Mutational analysis of a minibinder against a bacterial TonB C-terminal domain-containing protein

Target, TonB C-terminal domain-containing protein: MFSDARYDAAYLHNPEPPYPPMSKKMRETGRVTLRVFVLASGSAGKVEIKNSSGFARLDESARTTVLEKWRFVPARRGNENVDAWVNLSVSFNLRS

Starting minibinder: SKEEIKKIKEKYLKKLEEIAKEASSDEKIQKLIQLVQELLRIVAENPDNDEEIAKKDDKIIKFIFENFSPSNLKYLKRLDEIENAFFEEIFDLQ

In silico complex, binder last:
């Protein structure tokens, strides 16, 4: 039995990436898709940009926050936690 | 006010100078700090000059991409934190 890594469980308390002030000023918005290598420990071991938002500051905010601050439920094979890749998206939107 | 913007600018320029002293032998970090200082001065002079601000920011991003690797993260993270704090204080005045 295999189950994928998860990041959306409420008890994980994963913070939203900060909206860079320069990006707010320039009204940059978008969606970053990340490819995350989730370790059996529940940490992100590697985070890659799969699809850019089109704006480097948004991409970097998402990548570094997920790498440094996010926790995951690891992928499982039977009763064992295993390393696995998962894709996830982060959106940056302006209030209105 | 112009006086408040000047104080904020001087506060953050001083923080950048402190990093420059710590990294005195790293020519790429010295150049990056110079570019960031120029951006802070441009923003402080006219925070609404979006075109000039964007051009200078793009130049800094390009310089980072061309000259640094993940192994340089220590100074890059500190510089990013200083920039974001400065932008937040200046743009919040607007």
């Amino acid at each position: 039995m295999f189950s994928d890594a998860r990041y959306d469980a409420a008890y994980l308390h994963n913070p939203e990436p900060p909206y860079p002030p320069m990006s707010k000023k320039m009204r940059e918005t978008g969606r970053v898709t990340l490819r995350v290598f989730v370790l059996a420990s529940g940490s992100a071991g590697k985070v890659e940009i799969k699809n850019s938002s089109g704006f480097a500051r948004l991409d970097e905010s998402a990548r570094t926050t997920v790498l440094e601050k996010w926790r995951f439920v690891p992928a499982r094979r039977g009763n064992e936690n295993v390393d696995a890749w998962v894709n996830l998206s982060v959106s940056f939107n302006l209030r209105s | 006010s112009k006086e408040e913007i000047k104080k904020i600018k001087e506060k953050y320029l001083k923080k950048l100078e402190e990093i420059a002293k710590e990294a005195s032998s790293d020519e790429k970090i010295q150049k990056l700090i110079q570019l960031v200082q120029e951006l802070l001065r441009i923003v402080a002079e006219n925070p609404d000059n979006d075109e000039e601000i964007a051009k200078k920011d793009d130049k800094i991003i390009k310089f980072i991409f061309e000259n640094f690797s993940p192994s340089n993260l220590k100074y890059l993270k500190r510089l990013d934190e200083i920039e974001n704090a400065f932008f937040e204080e200046i743009f919040d005045l607007q």

All structures and outcomes below were computed, and none came from a binding experiment.

(1) Leucine in place of Lys77, in helix 4 of the starting binder, gave a predicted gain. The lysine had formed a salt bridge with target Glu68, whereas leucine lay against that residue, probably using its nonpolar stem. The pose shifted: binder Asp58 and Ile61 reached target Arg57 and binder Leu73 reached target Leu67, while salt bridges from binder Asp48 and Glu83 disappeared. The benefit may have come from this wider rearrangement. The mutant became the template, the design on which further mutations were made.

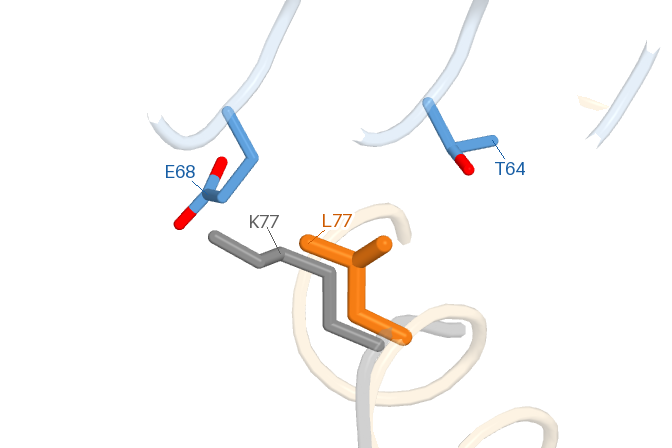
Leucine (orange) in place of Lys77 (gray), with target Thr64 and Glu68 (blue) and the old binder laid onto the new pose. Each close-up shows one of several predicted models, with close polar atoms joined by dashes; the text follows the consensus of the predictions, so the two can differ.

(2) With leucine in place of Phe87, in helix 4, the mutant was a better predicted binder. Phenylalanine had rested on target Pro21 and Met22. Leucine kept only Pro21, but binder Asp57 now met Met22, suggesting that the smaller side chain let helix 3 settle against the methionine. The mutation was retained.

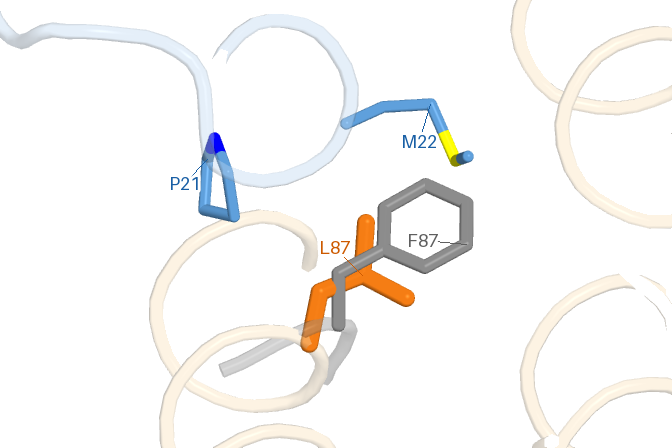
Leucine in place of Phe87, with target Pro21 and Met22.

(3) Asparagine in place of Asp50, in helix 3, caused a large predicted loss. The aspartate had lain against target Lys25 and formed a salt bridge with it, and the mutant could not be placed reliably on the target. Because asparagine is similar in size but neutral, the charge was probably what mattered. The template was unchanged.

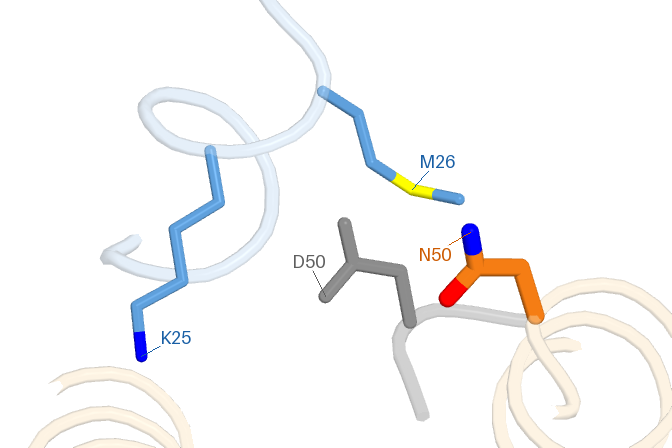
Asparagine in place of Asp50, with target Lys25 and Met26.

(4) Phenylalanine in place of Asp50 made a far poorer predicted binder and was discarded. No dependable binding mode emerged. An aromatic ring can lie along a lysine side chain, but here it apparently could not replace the salt bridge to target Lys25.

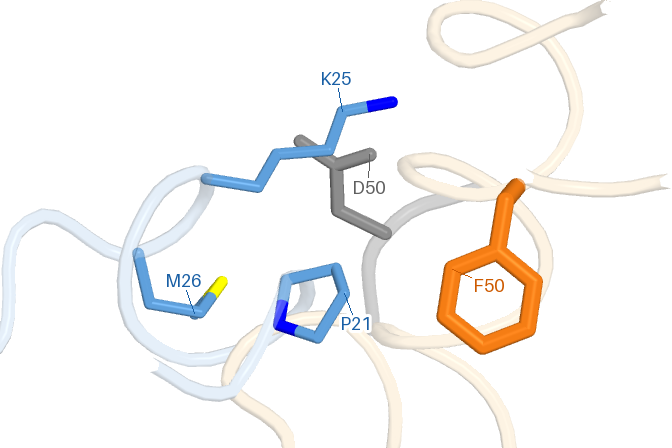
Phenylalanine in place of Asp50, laid onto the template's pose, with target Pro21, Lys25 and Met26.

(5) Alanine in place of Phe65, in helix 3, produced a predicted gain. The ring had only grazed target Glu60, whereas the methyl group sat against it, so removing bulk may have allowed a closer approach. Binder Pro47 lost its backbone hydrogen bond to target Lys25, and binder Leu87 left target Pro21. This mutant became the template.

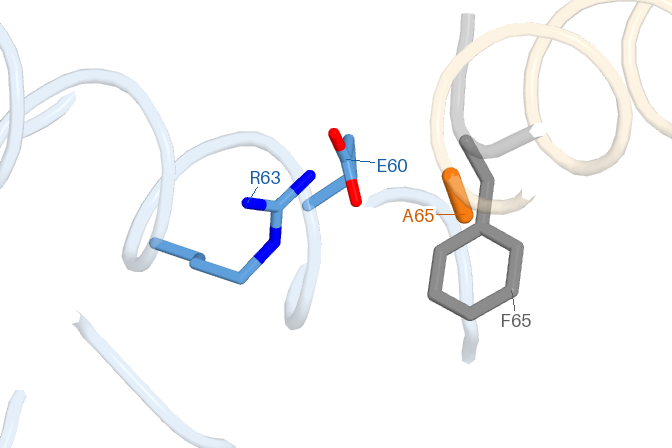
Alanine in place of Phe65, with target Glu60 and Arg63.

(6) Tryptophan in place of Phe91, in helix 4, left predicted binding about the same. Both rings covered target Pro21, Met22 and Lys25, and binder Leu87 regained Pro21 in the mutant. This largely nonpolar patch seemed to accept either aromatic residue, and the template kept phenylalanine.

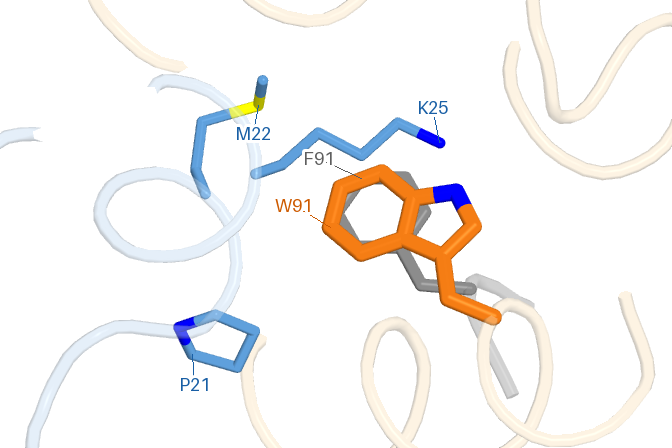
Tryptophan in place of Phe91, with target Pro21, Met22 and Lys25.

(7) Glutamate in place of Pro70, in the loop between helices 3 and 4, yielded a better predicted binder. Proline had made no lasting target contact, and glutamate only brushed target Leu67. Nearby, binder Phe68 exchanged its packing against target Arg63 and Leu67 for a backbone hydrogen bond to Arg63. Binder Leu73 gained contact with target Thr64 and a backbone hydrogen bond to target Glu68. Removing proline's constraint may have let the loop adjust. The mutation was carried forward.

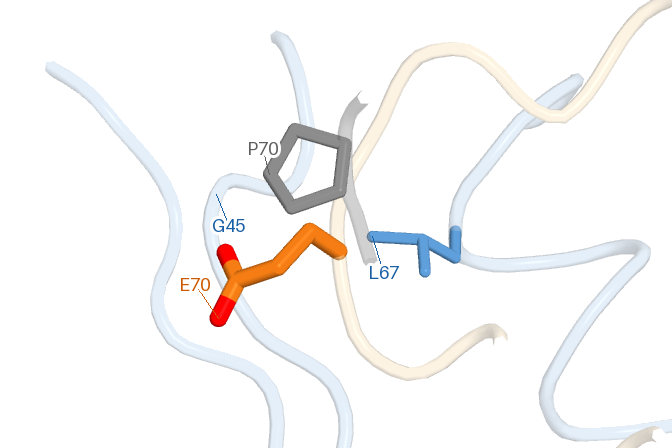
Glutamate in place of Pro70, with target Gly45 and Leu67.

(8) Methionine in place of Glu81, in helix 4, led to a large predicted loss. The glutamate's salt bridge with target Lys69 disappeared, and methionine found no stable partner. Binder Phe68 also lost its hydrogen bond, and binder Leu73 left target Thr64 and Leu67, suggesting that the charge pair had helped position the loop. Glu81 stayed.

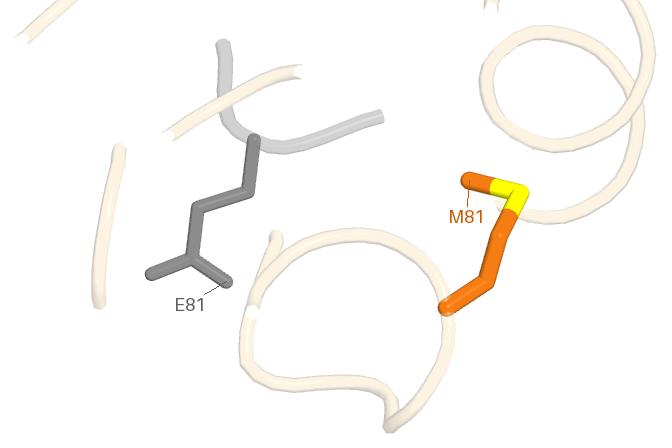
Methionine in place of Glu81, with the old binder laid onto the new pose and no target residue near enough to draw.

(9) Leucine in place of Ile61, tyrosine in place of Ala65 and proline in place of Lys74 together made a far poorer predicted binder. Leu61 kept isoleucine's contacts with target Ala56, Arg57 and Glu60, but Tyr65 lost alanine's contact with Glu60. Pro74, like the lysine, only skimmed target Glu68. The backbone hydrogen bonds of binder Phe68 and Leu73 vanished. Bulk at position 65 or proline in helix 4 could have been responsible, but neither was isolated. None of the mutations was kept.

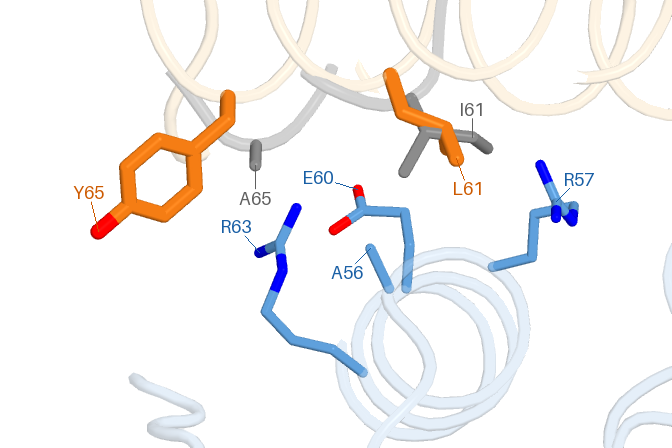
Leucine in place of Ile61 and tyrosine in place of Ala65, with target Ala56, Arg57, Glu60 and Arg63.

(10) Phenylalanine in place of Ala54, in helix 3, brought a large predicted loss and was dropped. Alanine had been in marginal contact with target Met22 and Arg57, and the mutant's placement was uncertain. The space between them was perhaps too narrow for a ring.

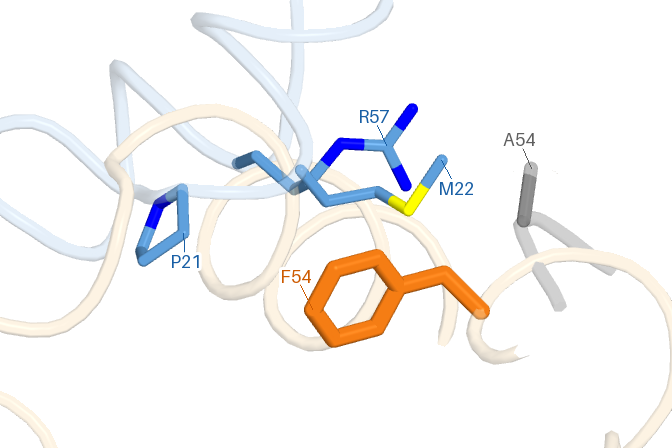
Phenylalanine in place of Ala54, laid onto the template's pose, with target Pro21, Met22 and Arg57.

(11) With leucine in place of Glu81, the mutant was a far poorer predicted binder. No trustworthy complex was modelled. Like methionine, leucine could not form the salt bridge to target Lys69, which pointed to a preference for negative charge here. The template stood.

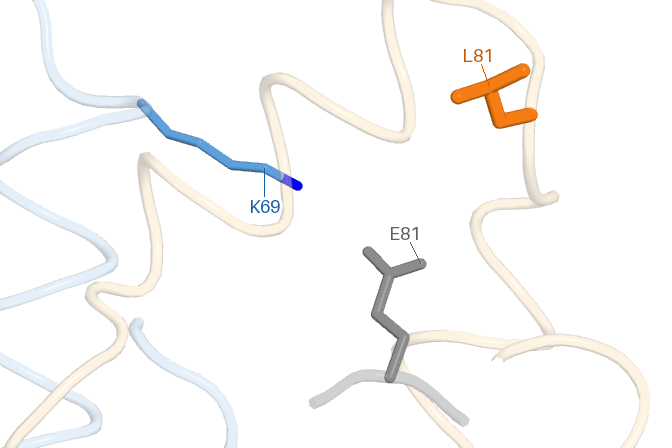
Leucine in place of Glu81, laid onto the template's pose, with target Lys69.

(12) Phenylalanine in place of Asn84, in helix 4, resulted in a large predicted loss. Asparagine had nestled against target Pro21, but the mutant had no well-defined position on the target. Although aromatic rings often stack well on proline, this one probably lacked room. Asn84 was retained.

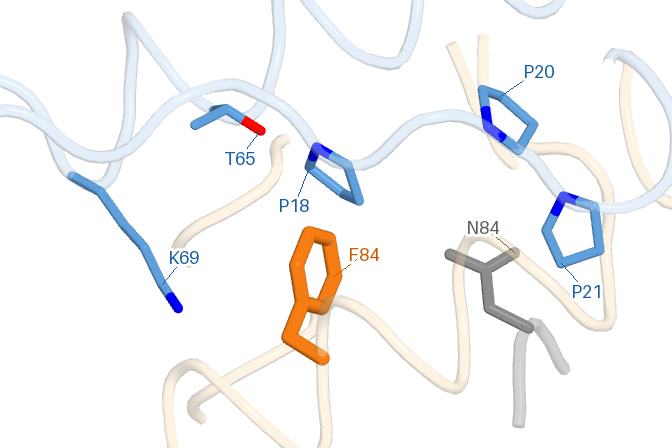
Phenylalanine in place of Asn84, laid onto the template's pose, with target Pro18, Pro20, Pro21, Thr65 and Lys69.

(13) Leucine in place of Ala65 gave a poorer predicted binder and was not kept. Leucine still met target Glu60, but binder Ile61 lost that contact, and binder Leu73 and Leu76 left target Thr64. The longer side chain may have propped the helices apart, consistent with alanine's earlier advantage over phenylalanine.

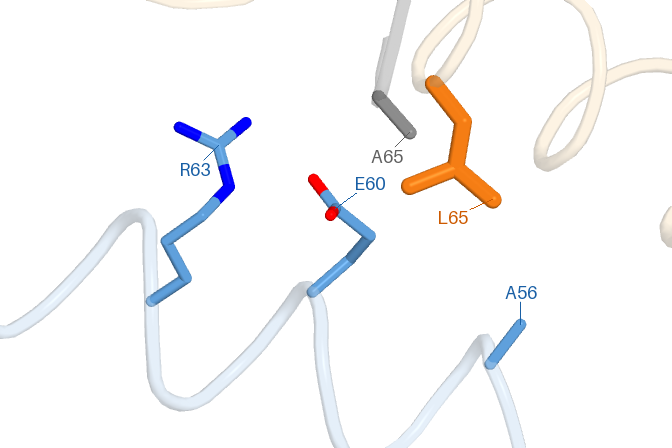
Leucine in place of Ala65, with target Ala56, Glu60 and Arg63.

(14) Phenylalanine in place of Leu77 brought no appreciable predicted gain or loss. The ring kept leucine's contacts with target Thr64, Glu68 and Lys69 and added target Thr65. Leucine apparently supplied enough nonpolar surface already, and it remained in the template.

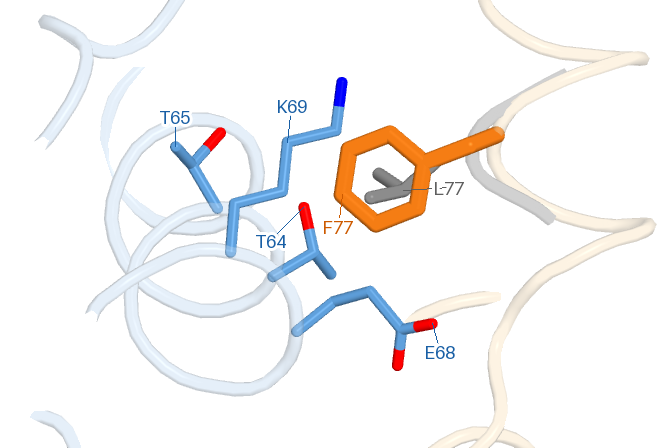
Phenylalanine in place of Leu77, with target Thr64, Thr65, Glu68 and Lys69.

(15) Isoleucine in place of Asp58, in helix 3, caused a large predicted loss. A salt bridge with target Arg57 gave way to a glancing contact, and the pose moved. Binder Asp50 no longer lay against target Lys25, binder Ala65 left target Glu60, and binder Phe68 lost its hydrogen bond. The charge pair had probably held helix 3 in register. The template was unchanged.

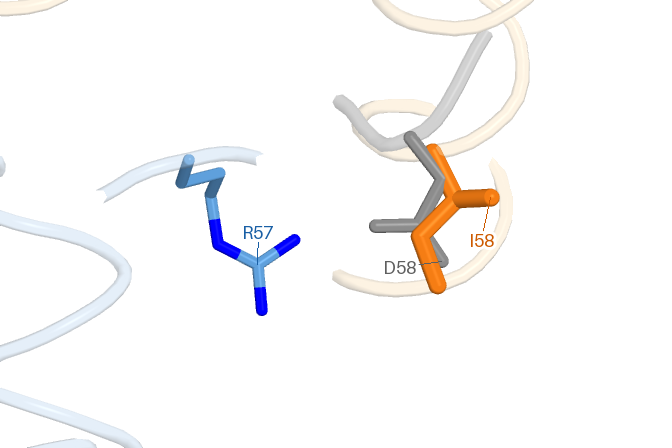
Isoleucine in place of Asp58, with target Arg57.

(16) Tyrosine in place of Asp50, aspartate in place of Ile64 and lysine in place of Glu70 together gave a poorer predicted binder. Tyr50 lay against target Lys25 without the salt bridge, and Asp64 lost isoleucine's faint contacts with target Glu60, Arg63 and Thr64. Lys70 rested on target Leu67 and hydrogen-bonded to the backbone of target Ala44. Binder Phe68 gained packing, but both it and binder Leu73 lost their backbone hydrogen bonds. The predicted loss was milder than with the single Asp50 mutants, though it could not be apportioned among the mutations. All were discarded.

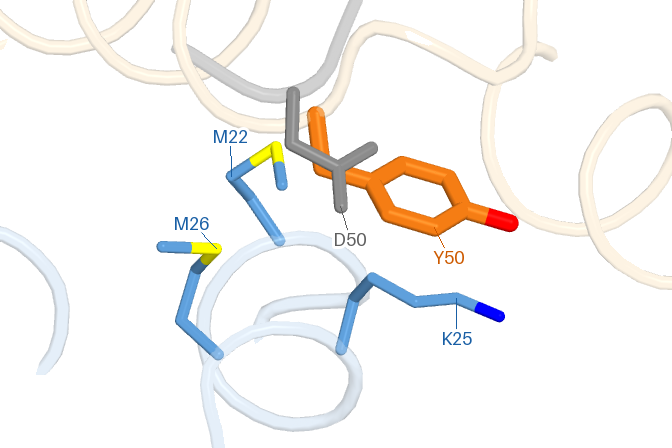
Tyrosine in place of Asp50, with target Met22, Lys25 and Met26.

(17) Arginine in place of binder Asp57, in helix 3, made a far poorer predicted binder. The aspartate had formed a salt bridge with target Arg57, and the mutant could not be positioned with confidence. A long, positive side chain facing another arginine probably introduced repulsion and crowding. The aspartate was kept.

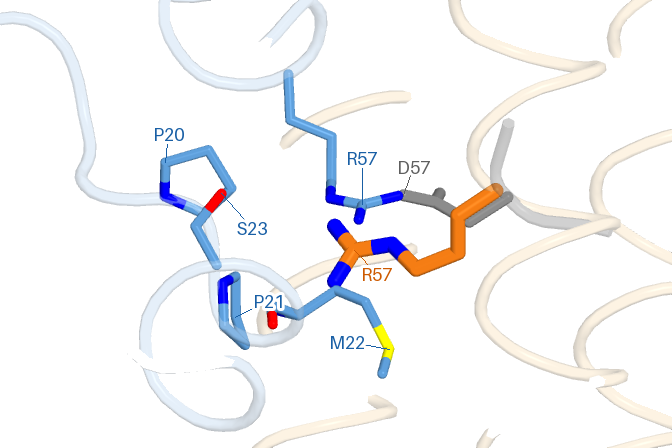
Arginine in place of binder Asp57, laid onto the template's pose, with target Pro20, Pro21, Met22, Ser23 and Arg57.

(18) Valine in place of Ile61, isoleucine in place of Leu79 and threonine in place of Asp80 together produced a predicted gain. Val61 preserved the contacts with target Ala56, Arg57 and Glu60. In helix 4, neither residue at position 79 engaged the target steadily, and Thr80 gave up the aspartate's slight touch on target Pro18. The contacts did not explain the gain, and no single mutation could be credited. All three were retained.

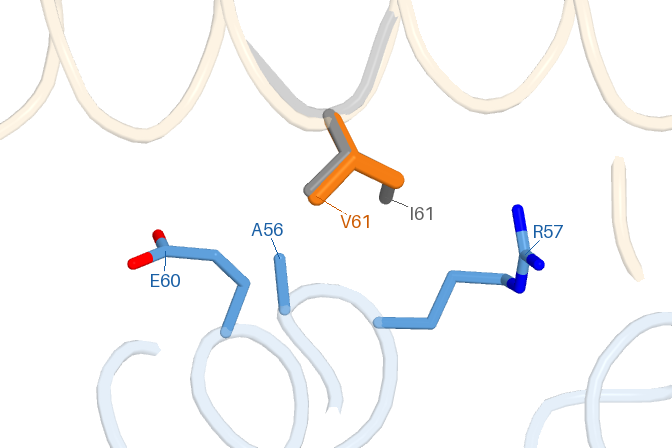
Valine in place of Ile61, with target Ala56, Arg57 and Glu60.

Mutant 18 was the best design overall, with a confidently modelled interface, and was a far better predicted binder than the starting sequence. It carried Val61, Ala65, Glu70, Leu77, Ile79, Thr80 and Leu87.

Final minibinder: SKEEIKKIKEKYLKKLEEIAKEASSDEKIQKLIQLVQELLRIVAENPDNDEEIAKKDDKIVKFIAENFSESNLKYLLRITEIENAFLEEIFDLQ

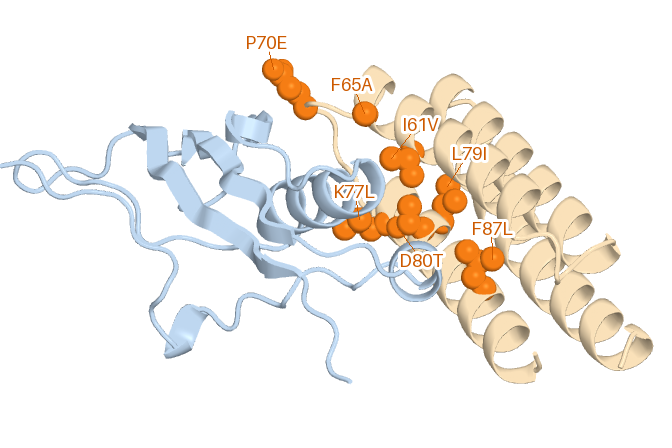
The final complex, with the target in pale blue, the binder in pale orange and side chains differing from the start as orange spheres.

The predictions favored acidic residues facing the target's positive charges: binder Asp50 at target Lys25, and binder Asp57 and Asp58 at target Arg57. Binder Glu81 was also preferred to methionine or leucine, although its salt bridge with target Lys69 was not among the final contacts.

Elsewhere they favored well-fitted, mostly nonpolar packing. Target Pro21 and Met22 were covered by binder Ile53, Asn84, Leu87, Glu88 and Phe91, with leucine preferred to phenylalanine at position 87 and either phenylalanine or tryptophan serving at 91. Around target Glu60, a branched aliphatic residue suited position 61 and alanine suited 65. The target surface from Thr64 to Lys69 took binder Leu73, Leu76 and Leu77, with phenylalanine equally acceptable at 77. In the binder's loop, glutamate was preferred to proline at 70, alongside backbone hydrogen bonds from Phe68 to target Arg63 and from Leu73 to target Glu68.

The predictions argued against removing the negative charge at binder positions 50, 58 or 81, reversing it at 57, or placing bulky side chains at 54, 65 or 84.